# Dressing a Tryptophan: Notes on a Nanobody Interface

A tryptophan on a helix gives this site its character: a broad, flat aromatic surface, with greasy residues around it and charged ones close by. It belongs to the phage tail assembly chaperone of *Acinetobacter tandoii*. The binder is a nanobody, a single antibody domain that reaches its target mainly through loops called CDRs.

Target sequence: MNTANAIALPNLASLFLAAADNREIETHEIEGLGKVGIKKLSIAARDEWVASEKHSTICLLQNAVCDPDTGSLVLKEIELERLKELPTTIVDSLIEKIFKHNGMKTVKDLREEQQSEELKNSKADQS

Starting nanobody sequence: QVKLQESGGGLVQPGGSLRLSCASSVPVRVWNTMGWYRQAPGKQRELVAGIASDGSINYADSVKGRFTISRDDAKNTVFLQMNSLTTEDTAVYYCNALREILGVLFDYWGQGTQVTVSS

Computed backbone of the complex, before any changes:
């Protein structure tokens, strides 16, 4: 067995590096904006969001919303005071897509899933 | 990078005192709740003391009156003053911090610091 091949071939580690370098982008048509990219968050971006004291919503958007073709985080190029003027309906739509793309669930989502499972189990018992 | 680092553990005789510190790499103001948990060998991790962003404080019955939790925003640190220690207080003590942001809950833990109460 070639030692260089053994070192160079931990496929699992290479898959982690590829995932970090090529974070998945979903393209969405957003009412009022047109075509927008939603990029998977890195751990660093999530940590920045969790640590943010002010403008946490804008922090999230700036690290997730991208050009769908290039992956460029385009909202980082816009001044904070202008981003504060974005319509809430557009912002809420973008947040929903960011959460879905990243598998993020709110406390409300988790509560609703638990209630739905309890209802299914109750109906199964009755049938 | 979000990090919690405990310090102040060690070996102490029954009746003694220790003060634990938990340094937060981010301003402690961002946390909805910070607190201390402990886990003795063979037991489940249990809440010891918690402090909420509004200043409300909560203690486990077993430590009430002996332990005091406090927060120093300028130092980004939460403290646990432990007095009148007994062998039942022997455990690994963990710092915990919770943040809810846009409805998503984030839960962070330190690596733990050993407290041993032995004669």
């Amino acid at each position: 067995m070639n030692t260089a091949n053994a070192i160079a071939l931990p496929n699992l580690a290479s898959l982690f590096l590829a995932a970090a370098d090529n974070r998945e982008i979903e393209t969405h048509e957003i009412e009022g904006l047109g075509k927008v990219g939603i990029k998977k968050l890195s751990i660093a971006a999530r940590d920045e969001w969790v640590a943010s004291e002010k403008h946490s919503t804008i922090c999230l958007l700036q690290n997730a919303v991208c050009d769908p073709d290039t992956g460029s985080l385009v909202l980082k190029e816009i001044e904070l005071e202008r981003l504060k003027e974005l319509p809430t309906t557009i912002v809420d739509s973008l947040i929903e897509k960011i959460f879905k793309h990243n598998g993020m669930k709110t406390v409300k989502d988790l509560r609703e899933e638990q209630q739905s499972e309890e209802l299914k189990n109750s109906k199964a018992d009755q049938s | 990078q979000v990090k919690l680092q405990e310090s102040g553990g060690g070996l102490v005789q029954p009746g003694g005192s220790l003060r634990l510190s938990c340094a937060s790499s981010v301003p402690v103001r961002v946390w909805n709740t910070m607190g201390w948990y402990r886990q003795a060998p063979g037991k489940q991790r249990e809440l010891v003391a918690g402090i909420a962003s509004d200043g409300s404080i909560n203690y486990a019955d077993s430590v009430k009156g002996r332990f005091t939790i406090s927060r120093d925003d300028a130092k980004n640190t939460v403290f646990l003053q432990m007095n009148s220690l007994t062998t039942e207080d022997t455990a690994v003590y963990y710092c915990n911090a919770l943040r809810e942001i846009l409805g998503v809950l984030f839960d962070y833990w330190g690596q733990g610091t050993q407290v041993t109460v032995s004669s």

Residues are numbered sequentially along each chain. Both the structures and the binding outcomes below were computed, not measured, so experiments might disagree.

The tryptophan is target W49. In the starting model, binder I101, L102 and F106, all in CDR3, packed against it. L102 also reached target I95 and F99, while binder R99 hydrogen-bonded to the backbone of target V50 and S52. CDR1 lay near target A51 and E53. Each round below altered the incumbent, the best design so far, and was judged against it.

## R99->L with G103->T

This double substitution came out far behind in the prediction, and the incumbent stayed. Binder R99 had used its side chain to hydrogen-bond to the backbone of target V50 and S52, while G103 had paired backbone to backbone with target V107. With both changed, the model no longer settled on a reliable placement, so no new contacts can be read. Leucine cannot replace arginine's hydrogen bonds, which probably hurt, but the pair does not reveal each change's share.

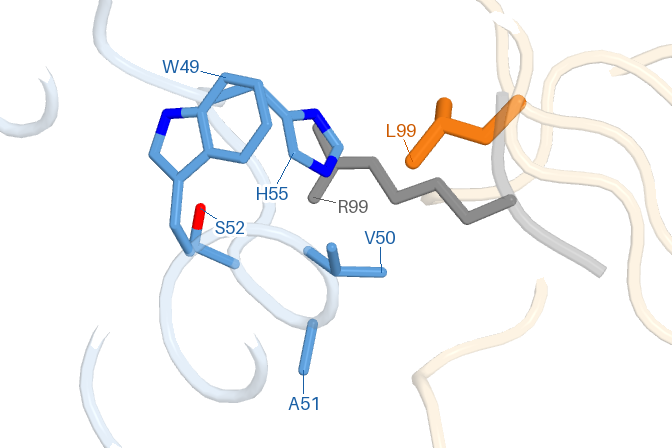
Close-up of R99->L in CDR3, with the old side chain in gray, the new one in orange, and target residues W49, V50, A51, S52 and H55 in blue. These views use one predicted model apiece and draw its polar contacts as dashes; a bond that most other predictions lack is treated as absent in the text.

## V30->S

In the prediction, this CDR1 substitution came out behind, so valine was kept. Binder V30 had packed against target E53; S30 made only marginal contact with it. Serine is smaller and more polar, and the likely cost was lost packing against the carbon portion of the glutamate side chain.

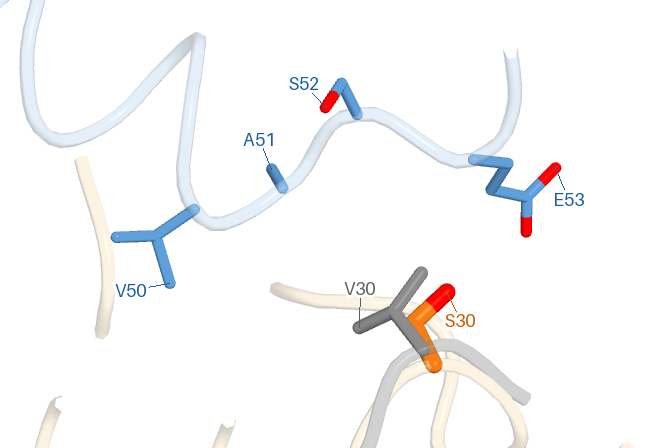
Close-up of V30->S in CDR1, with target residues V50, A51, S52 and E53.

## G103->L

Far behind in the prediction: that was the result for leucine at this CDR3 glycine, and the incumbent was unchanged. The backbone hydrogen bond to target V107 survived, and the new side chain even packed on target T106 and V107. The contact list therefore does not explain the loss. One inference is that a bulky side chain fits poorly where glycine had none.

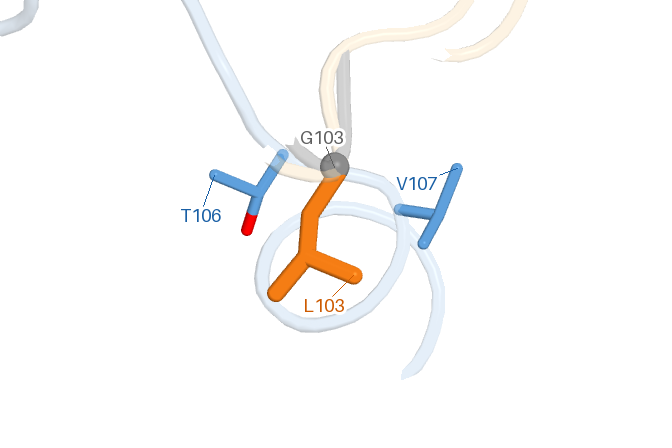
Close-up of G103->L in CDR3, with target residues T106 and V107.

## R29->N with L102->F

The pair came out far behind in the prediction and was not carried forward. Binder R29, in CDR1, had formed a salt bridge with target E53; the uncharged N29 hardly reached it. In CDR3, F102 kept contact with target W49 and F99 but exchanged I95 for T57, while neighboring L105 gained packing on V107. Losing the charge pair is a plausible cause, though the contribution of the larger aromatic ring at 102 remains unresolved.

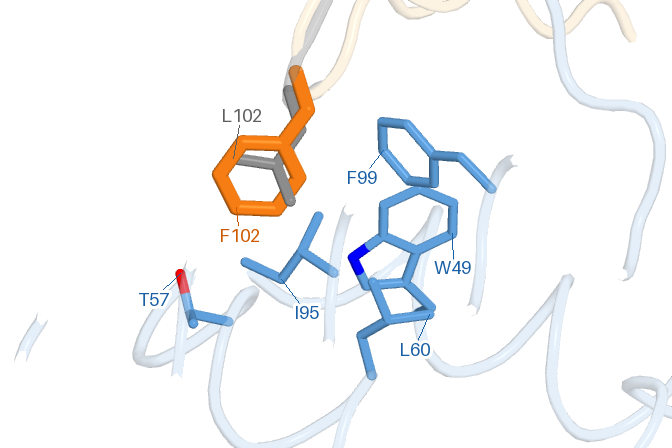
Close-up of L102->F in CDR3, with target residues W49, T57, L60, I95 and F99.

## E100->Y with L105->W

Together these CDR3 substitutions came out behind in the prediction, leaving the incumbent in place. Binder E100 had only grazed target V107, whereas Y100 packed on it. W105 made no more of V107 than L105 had. Added contact did not bring a better outcome, and the contacts do not say why.

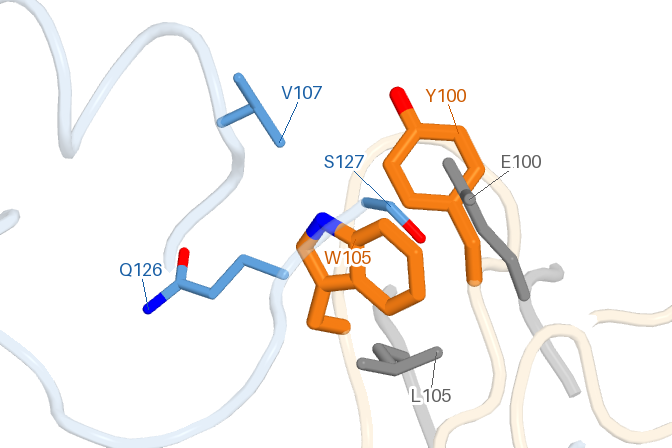
Close-up of E100->Y and L105->W in CDR3, with target residues V107, Q126 and S127.

## G103->N

Asparagine at the same glycine also came out behind in the prediction, and G103 remained. On paper it gained a good deal: packing on target T106 and V107, plus side-chain hydrogen bonds to the backbone of V107 and K108, with the original backbone pairing intact. As with leucine, the extra contacts did not pay. The shared feature is a side chain where glycine has none, so crowding is a reasonable but unproven explanation.

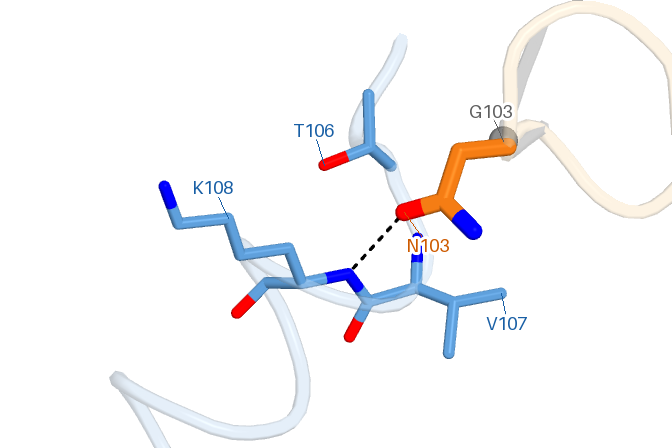
Close-up of G103->N in CDR3, with target residues T106, V107 and K108.

## F106->W

This exchange of one aromatic for another came out level in the prediction; phenylalanine stayed in the incumbent. Binder F106 had packed on target R46, W49 and V50. W106 held all three and added M104. Both are large and aromatic, which may be why the site accepted either, with no predicted benefit from the additional contact.

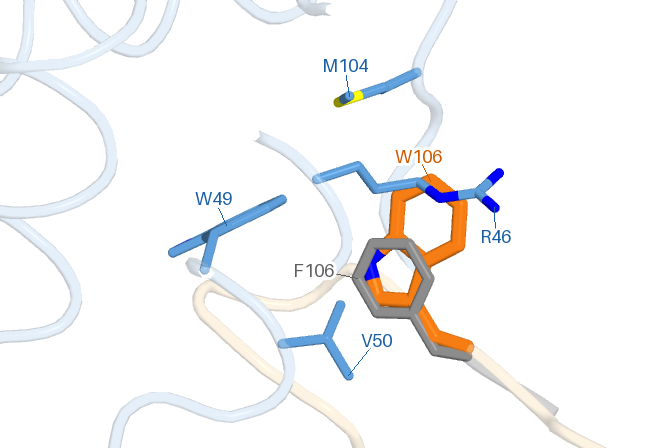
Close-up of F106->W in CDR3, with target residues R46, W49, V50 and M104.

## T33->V

Level again in the prediction, this CDR1 substitution was not carried forward. Neither binder T33 nor V33 had a steady contact with the target, which fits the lack of any clear change.

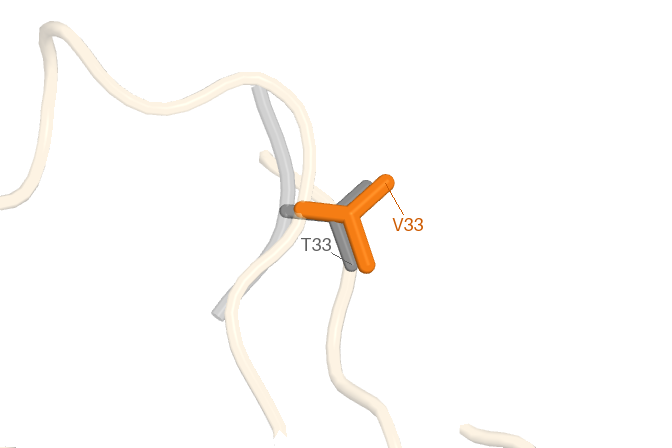
Close-up of T33->V in CDR1, where no target residue is close enough to be drawn.

## I101->L

Leucine at this CDR3 position came out ahead in the prediction and entered the incumbent. Binder I101 had packed on target W49; L101 kept that contact and added V50. The two side chains are equally greasy but differently branched, so shape is the likely source of the gain.

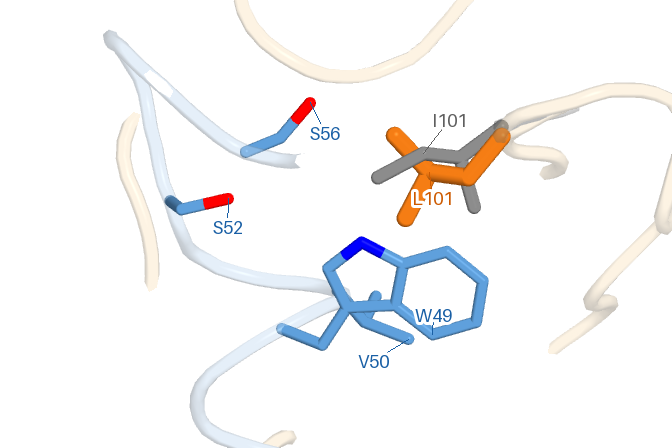
Close-up of I101->L in CDR3, with target residues W49, V50, S52 and S56.

## V104->N with F106->E

The new incumbent, carrying L101, met a pair of polar substitutions in CDR3, which came out far behind in the prediction. V104 had packed on target F99 and T106, and F106 on R46, W49 and V50. The variant had no dependable modelled placement, so its contacts cannot be compared. Putting an amide and a negative charge in place of two greasy side chains probably weakened the packing, but the blame cannot be divided. The incumbent stood.

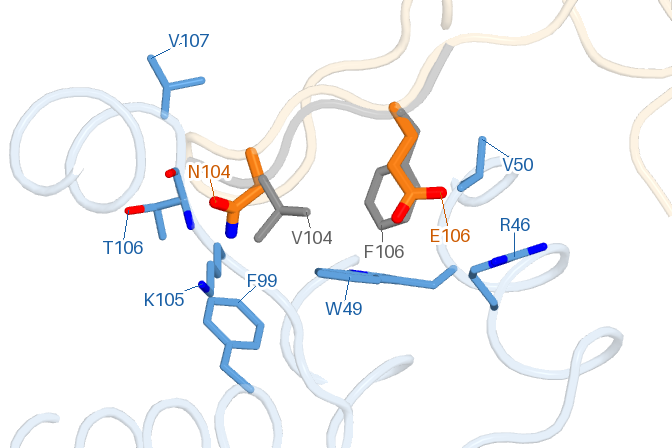
Close-up of V104->N and F106->E, with the variant laid onto the earlier design's pose and target residues R46, W49, V50, F99, K105, T106 and V107.

## V26->I

On its own, this CDR1 substitution came out level in the prediction and was not adopted. Binder V26 had packed on target A51; I26 touched V50 as well. The slightly larger greasy side chain was tolerated, but the added contact brought no clear advantage.

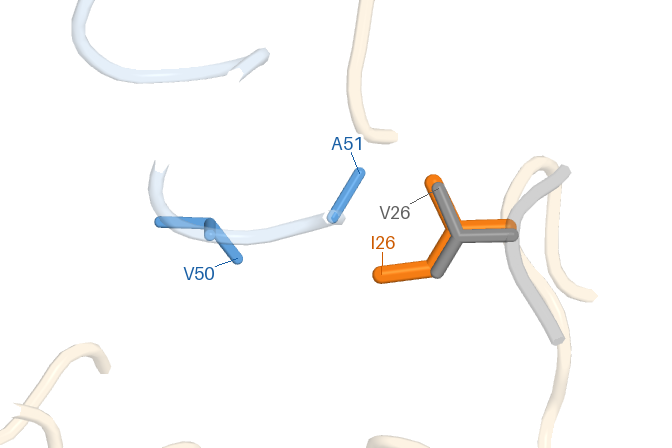
Close-up of V26->I in CDR1, with target residues V50 and A51.

## V30->H

Histidine came out behind in the prediction, and V30 stayed. H30 still packed on target E53 and gained a side-chain hydrogen bond to the backbone of A51. Meanwhile, neighboring binder P27 lost its packing on E53. Serine had also fallen behind here; both replacements are more polar than valine, which may be what this spot disfavors.

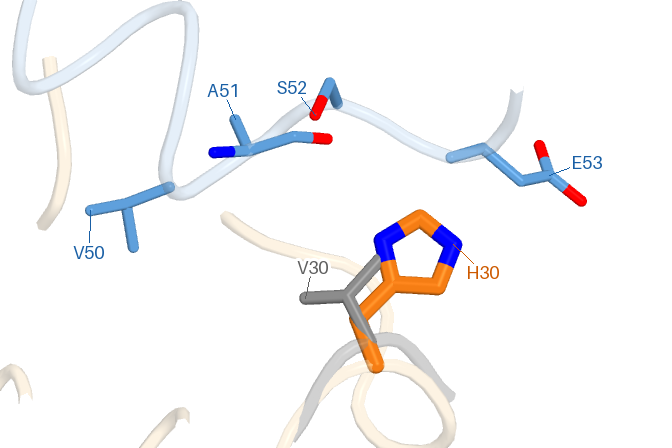
Close-up of V30->H in CDR1, with target residues V50, A51, S52 and E53.

## V26->I with P27->R and V104->I

This triple substitution came out ahead in the prediction, and all three changes joined the incumbent. In CDR1, I26 again reached target V50 and A51, while R27 kept P27's packing on E53 and added a salt bridge to it. In CDR3, I104 held V104's contacts with F99 and T106 and extended to M104 and K105. Since V26->I alone had been level, the gain probably involved R27, I104 or the combination; opposite charges meeting at E53 are one plausible contributor.

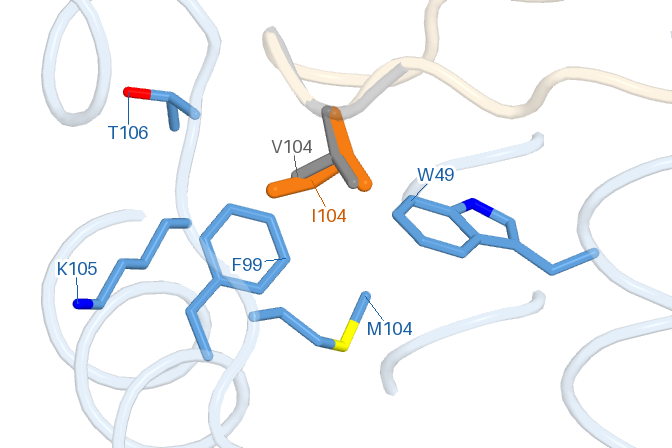
Close-up of V104->I in CDR3, with target residues W49, F99, M104, K105 and T106.

## I26->V with L101->I

Returning both positions to their starting residues came out behind in the prediction, so I26 and L101 remained. V26 lost target V50 but kept A51, while I101 packed on W49 just as L101 had. The result agrees with the earlier gain from leucine at 101, although this pair cannot separate the two effects.

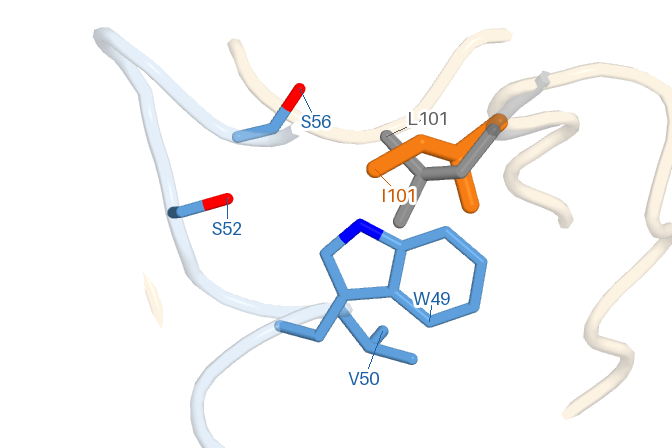
Close-up of L101->I in CDR3, with target residues W49, V50, S52 and S56.

## N32->D with I104->Y

The pair came out ahead in the prediction, and both substitutions entered the incumbent. Neither N32 nor D32, in CDR1, had a steady target contact. In CDR3, Y104 kept F99 and M104, gave up K105 and T106, and gained packing on R46 and W49 plus a hydrogen bond to R46. Some neighboring contacts disappeared: I26 and Y108 with V50, and F106 with R46. Tyrosine's aromatic ring and polar hydroxyl suit this mixed surface, a likely but not isolated reason for the gain.

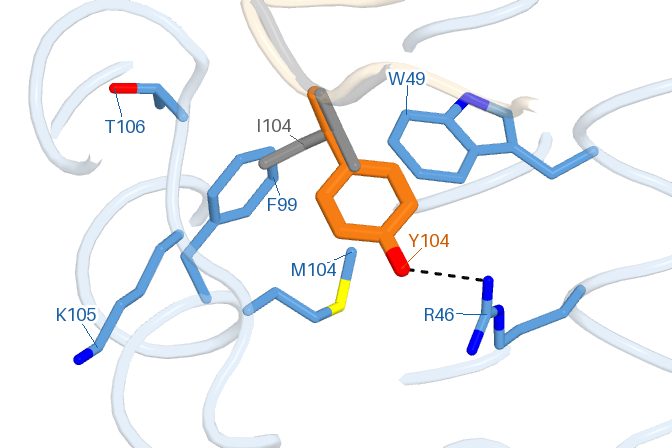
Close-up of I104->Y in CDR3, with target residues R46, W49, F99, M104, K105 and T106.

## The final design

The best design overall was this last incumbent, carrying V26->I, P27->R, N32->D, I101->L and V104->Y. It came out far ahead of the starting nanobody in the prediction, with a confidently modelled interface.

Final nanobody sequence: QVKLQESGGGLVQPGGSLRLSCASSIRVRVWDTMGWYRQAPGKQRELVAGIASDGSINYADSVKGRFTISRDDAKNTVFLQMNSLTTEDTAVYYCNALRELLGYLFDYWGQGTQVTVSS

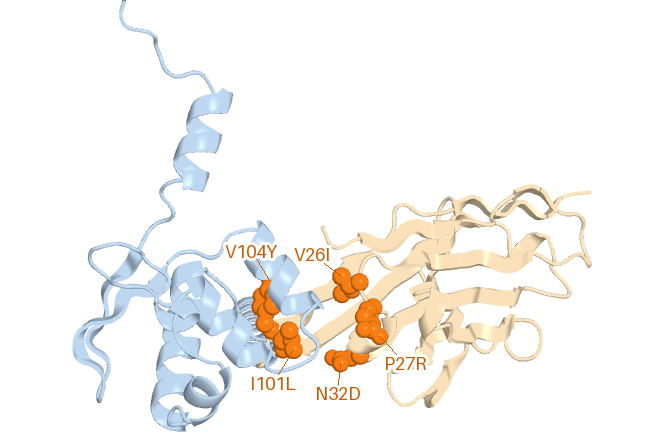
The whole final complex, with the target in pale blue, the binder in pale orange, and side chains that differ from the start shown as orange spheres.

## What this target wants from a binder

The predictions favor a greasy, partly aromatic CDR3 surface around target W49. Leucine is preferred to isoleucine at binder 101. Position 106 accepts phenylalanine or tungsten-free simplicity aside, tryptophan equally.